Interviewer: The target is an HTH crp-type domain-containing protein from Scardovia inopinata: MPKVEDRLTAFFTDLANKNQSSRVHLPISLSELASYLGTSPETLSRQMTLAAQEGRIIKLGRGNYQVKR

The starting binder is a nanobody, numbered sequentially along its chain: QVQLVESGGGLVQAGGSLRLSCAASGLTSSIIVTGWFRQAPGKEREFVAAITNRDRINYADSVKGRFTISRDNSKNTQYLQMNSLKPEDTAVYYCAADVYNGGSDDPGPVYWGQGTQVTVSS

Backbone model:
Amino acid sequence: MPKVEDRLTAFFTDLANKNQSSRVHLPISLSELASYLGTSPETLSRQMTLAAQEGRIIKLGRGNYQVKR
Amino acid sequence: QVQLVESGGGLVQAGGSLRLSCAASGLTSSIIVTGWFRQAPGKEREFVAAITNRDRINYADSVKGRFTISRDNSKNTQYLQMNSLKPEDTAVYYCAADVYNGGSDDPGPVYWGQGTQVTVSS
Repeated sequence: MPKVEDRLTAFFTDLANKNQSSRVHLPISLSELASYLGTSPETLSRQMTLAAQEGRIIKLGRGNYQVKR
Repeated sequence: QVQLVESGGGLVQAGGSLRLSCAASGLTSSIIVTGWFRQAPGKEREFVAAITNRDRINYADSVKGRFTISRDNSKNTQYLQMNSLKPEDTAVYYCAADVYNGGSDDPGPVYWGQGTQVTVSS
């Protein structure tokens, strides 16, 4: 029942924790991530944009991200 | 349709300070994140600092406490104040911006400035 926003935040936080680093590489495509999170690619795209605007992620390019918190 | 122009680079002794500016023009209302990357000779480009259109700020660990990013929306300009500079801060500094429609598979920031050289001598 968590919102897509919360599932997305948890996904990146868990990935950063596993890497023991705030810099992470997304191991799947964005369409695969959308499927994994149980959402549409369009909803994920909006949520990624919101996450960037809120500073929860910084897009570094080529599937790399800086994760805050 | 966004242009970014950096200024303020130069030569400074270790321990000194510089302030970089990045002026944005064009469709600037589309910018959701703006910030700085740097590239030293022989190294990959690395993230330095970013500020979002909601004033959320991020720094690379190597610059926290020494660098401060800020923005003046009335001038469409963001600034990087660099204090306590070290020789390892020597690099070309690039202003970068990401926008609302920056691509669905998202290569990272879409717009880049030309770069400004910062050289910190010991």

Where do they meet?

Designer: The nanobody's CDR loops meet the target's helical stretch from T49 to E54 and the strand residue K59, while framework phenylalanines cover target I58, L60 and Q66. Every structure and outcome here is a computed prediction, untested by experiment.

Interviewer: Take I32V, in the binder's CDR1. The isoleucine rests against target Q53.

Designer: It is far less likely to bind, by the model, and no reliable pose emerges. Valine is just one carbon smaller, so the fit here may be exacting.

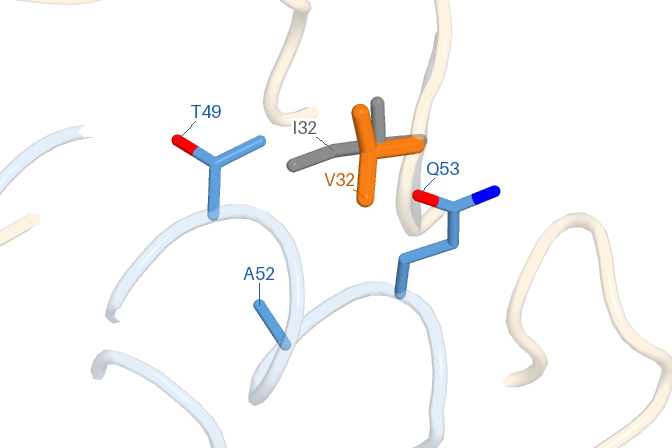
I32V near target T49, A52 and Q53, with the old side chain gray, the new one orange and target residues blue. These views use one predicted model apiece and draw its polar contacts as dashes; the discussion ignores those that don't recur across predictions.

Interviewer: What about D98Q+S104D, in CDR3? D98 forms a salt bridge with target K59, and S104 grazes target L30.

Designer: The pair is predicted to strengthen binding and becomes the running best. Q98 lies against K59, and D104 brushes target L30 and R62. Binder R45 and G108 gain backbone hydrogen bonds to target R23 and K59. The salt bridge seems dispensable, but neither swap can be credited alone.

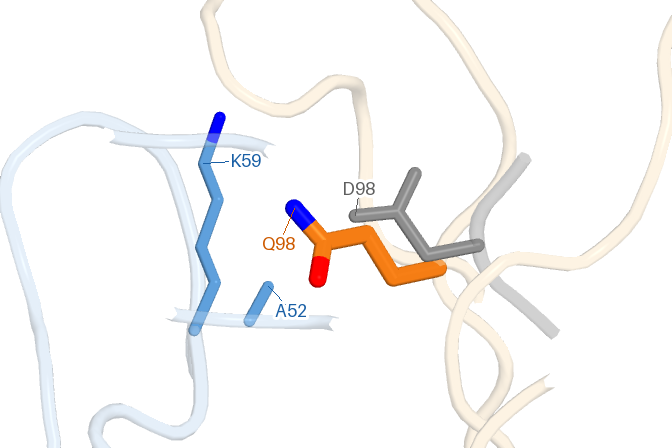
D98Q beside target A52 and K59.

Interviewer: And N53F, in CDR2? That asparagine sits against target Q53.

Designer: Predicted binding weakens sharply, with no dependable pose. The ring is probably too bulky or too nonpolar beside that glutamine.

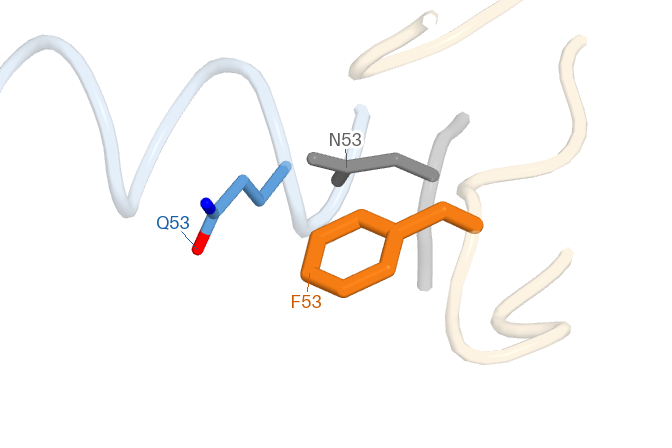
N53F beside target Q53.

Interviewer: P107D replaces a CDR3 proline touching target M48, T49 and K59.

Designer: This is more likely to bind, by the model, and is carried forward. D107 contacts target L30 and M48, forms a salt bridge with K59 and hydrogen-bonds to Y65. An acid plausibly suits the lysine, and removing proline may let the loop settle differently.

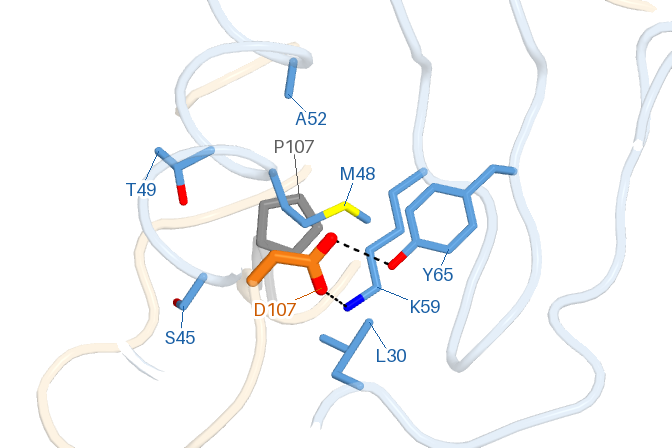
P107D among target residues including L30, M48, K59 and Y65.

Interviewer: How does P109F fare? This CDR3 proline has no lasting contact with the target.

Designer: It is predicted to strengthen binding, so the running best now holds D98Q+S104D+P107D+P109F. The ring settles on target I58, probably burying nonpolar surface. Binder F47 trades I58 for target L60 and Q66, and binder I57 gains a backbone hydrogen bond to target K68.

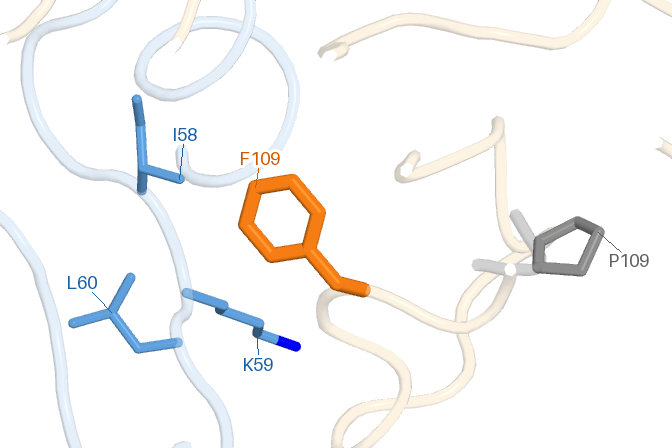
P109F near target I58, K59 and L60, with the old binder laid onto the new pose.

Interviewer: Now Q98V. In the running best, Q98 hydrogen-bonds to the backbone of target K59.

Designer: The model makes it much less likely to bind. Valine holds no steady contact, the pose shifts, and binder N58 and Y59 lose their hydrogen bonds to target Q66. The glutamine's bond may help keep the nanobody aligned.

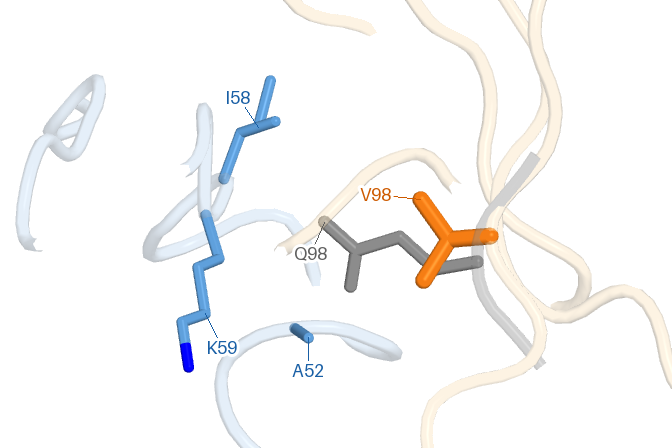
Q98V near target A52, I58 and K59.

Interviewer: R56K changes a CDR2 arginine that lies on target E54 and forms a salt bridge with it.

Designer: Predicted binding is about the same, and the running best stands. Lysine still touches E54 without the bridge, which suggests this particular bridge is optional.

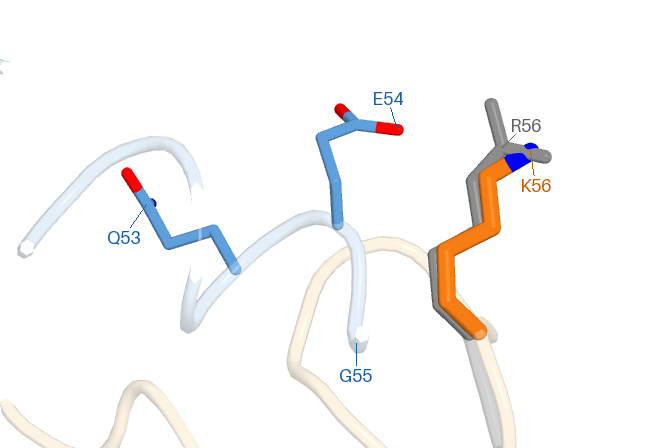
R56K near target Q53, E54 and G55.

Interviewer: What of D107E? By now, D107 only skims target K59.

Designer: It is about as likely to bind, by the model, and isn't kept. Glutamate also just skims K59, so either acid seems acceptable.

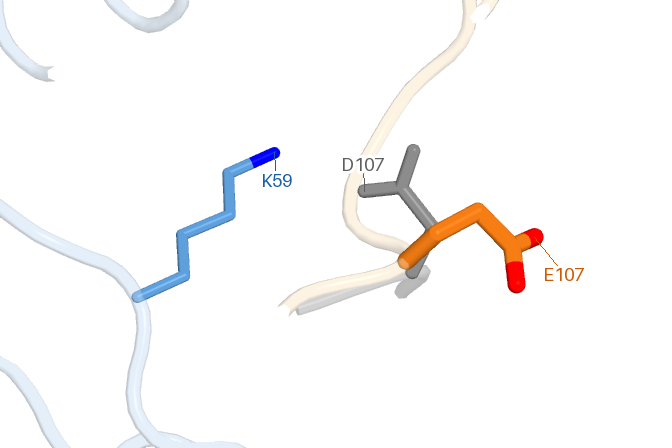
D107E beside target K59.

Interviewer: And N53D, where the binder's asparagine hydrogen-bonds to target Q53?

Designer: There is little change in predicted binding, so N53 stays. Aspartate keeps the hydrogen bond and nestles against Q53. Unlike phenylalanine, it preserves the small polar shape this spot appears to need.

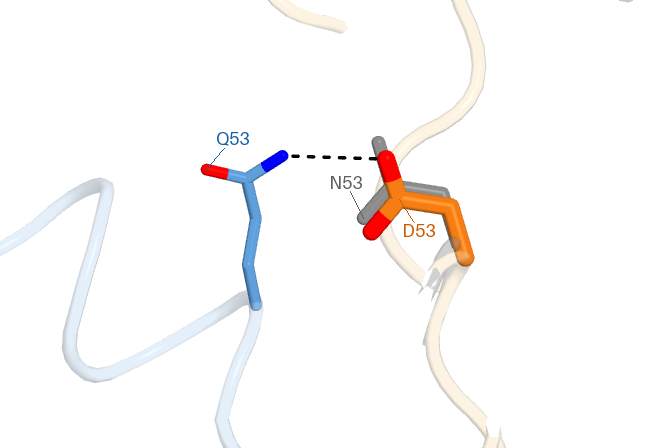
N53D beside target Q53.

Interviewer: In CDR3, D105A replaces a residue that touches target L30 and makes a backbone hydrogen bond to target K59.

Designer: The prediction hardly moves, nor is the swap kept. Alanine has no stable contact, and binder Y100 loses its hydrogen bond to target Q53. Apparently those contacts contribute little.

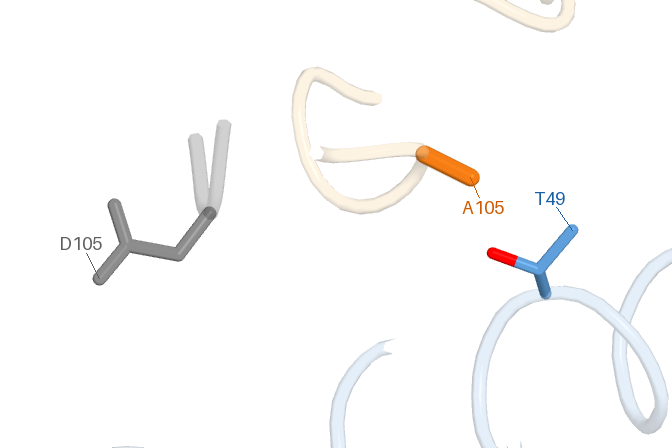
D105A near target T49, with the old binder laid onto the new pose.

Interviewer: Consider D107S+F109K. D107 grazes target K59, and F109 covers target I58.

Designer: Together they are predicted to weaken binding greatly. S107 hydrogen-bonds to K59, but K109 finds no steady partner. The pose moves, and binder R56 and I57 lose their bonds to target E54 and K68. Losing the ring is a plausible cause, though this step doesn't separate the swaps.

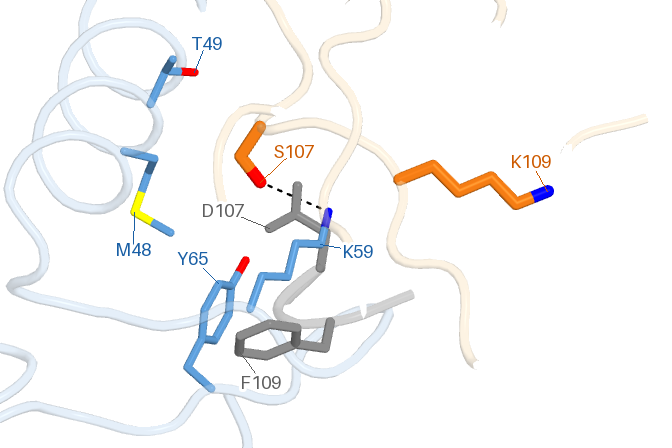
D107S+F109K near target M48, T49, K59 and Y65, with the old binder laid onto the new pose.

Interviewer: What about Q98K+D107W? Q98 bonds to the target's K59 backbone, and D107 lightly touches the same residue.

Designer: That design is less likely to bind, by the model, and is dropped. K98 lies against target A52 instead, and W107 has no lasting contact. Losing the glutamine's bond or adding positive charge near K59 could be responsible, but so could the tryptophan.

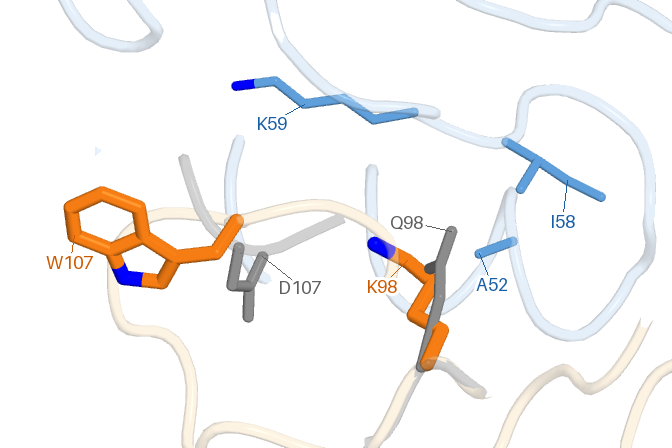
Q98K+D107W near target A52, I58 and K59.

Interviewer: Y59I alters a CDR2 residue with a backbone hydrogen bond to target Q66.

Designer: Predicted binding stays roughly level, and the running best is unchanged. Isoleucine only brushes Q66, so neither the ring nor that bond looks essential by itself.

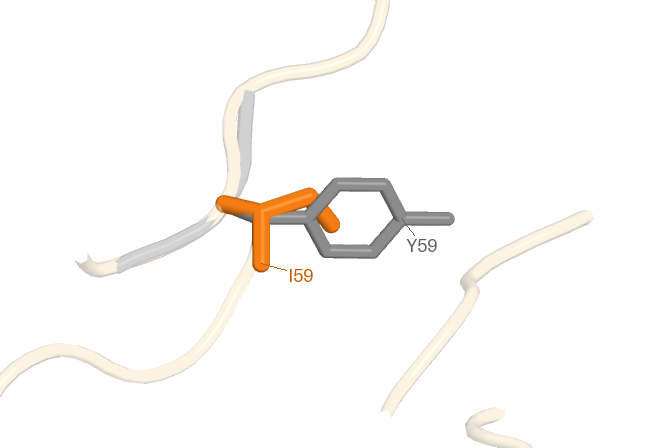
Y59I, with no target residue close enough to be drawn.

Interviewer: Then I32Y, again replacing the isoleucine against target Q53?

Designer: It is predicted to weaken binding severely. Tyrosine reaches target A52 as well as Q53, but binder V33 loses A52, perhaps crowded out. With valine also faring badly, the position seems to need isoleucine's size and shape.

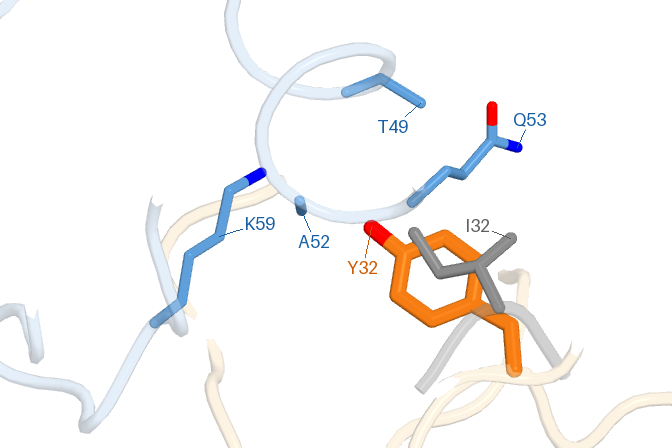
I32Y near target T49, A52, Q53 and K59.

Interviewer: G108W replaces a CDR3 glycine in faint contact with target K59.

Designer: By the model, it is far less likely to bind. Tryptophan presses on the target's M48, A52, I57 and K59, but the pose shifts and the binder's I57 and N58 lose hydrogen bonds to target K68 and Q66. The bulk probably levers CDR2 away.

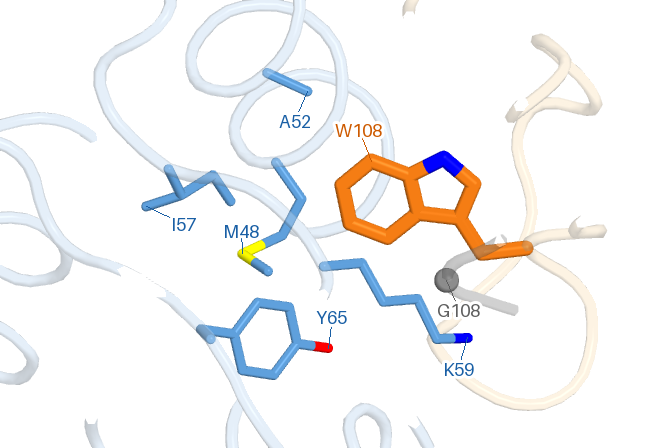
G108W among target M48, A52, I57, K59 and Y65, with the old binder laid onto the new pose.

Interviewer: And T52Q+F109L? T52, in CDR2, touches target Q53 and hydrogen-bonds to its backbone, while F109 lies on target I58.

Designer: Predicted binding is much weaker, and no trustworthy pose forms. Glutamine may be too long for threonine's place, or leucine a poor substitute for the ring; the step can't distinguish them.

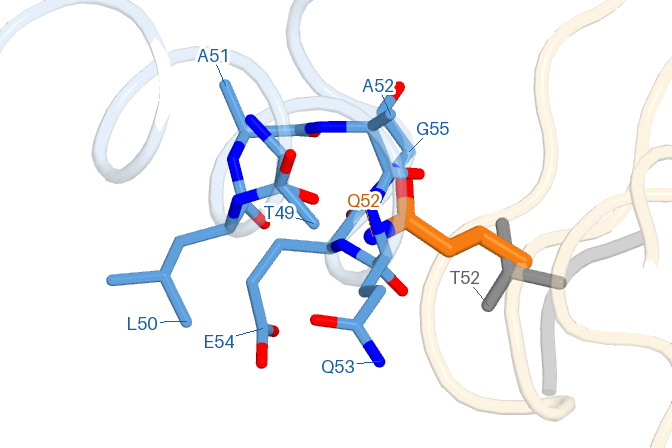
T52Q near target residues T49 through G55, with the variant laid onto the earlier design's pose.

Interviewer: Which design comes out best overall?

Designer: D98Q+S104D+P107D+P109F, which is far more likely to bind than the start, by the model, and has a confidently predicted interface: QVQLVESGGGLVQAGGSLRLSCAASGLTSSIIVTGWFRQAPGKEREFVAAITNRDRINYADSVKGRFTISRDNSKNTQYLQMNSLKPEDTAVYYCAAQVYNGGDDDDGFVYWGQGTQVTVSS

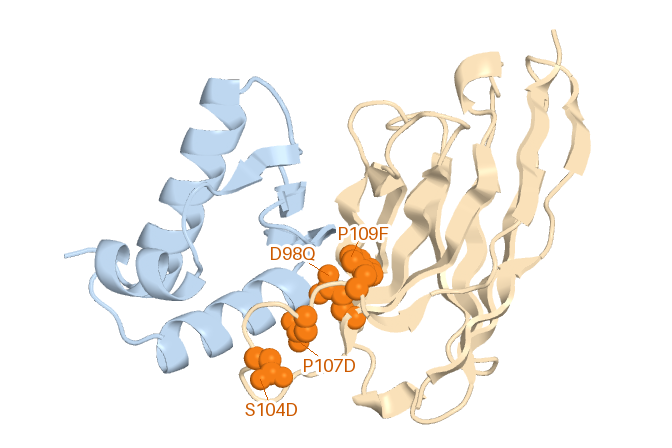
The whole final complex, with the target pale blue, the binder pale orange and the side chains that differ from the start as orange spheres.

Interviewer: So what does this target want from a binder?

Designer: The predictions favor a close fit around target Q53: isoleucine at binder position 32 and a small polar residue, asparagine or aspartate, at 53. The best design also keeps T52 bonded to that glutamine's backbone and R54 paired with target E54, while position 56 accepts arginine or lysine.

Along the target's strands, they favor binder F109 on I58 and binder Q98 bonded to the K59 backbone. Framework F37 and F47 cover target L60, and binder I57 and N58 bond to target K68 and Q66. Either acid serves at binder position 107, and positions 59 and 105 tolerate the swaps tried.

They disfavor large rings at binder positions 32, 53 and 108, and valine at 32 or 98. Extra contacts appear to be a poor trade when they displace the existing ones.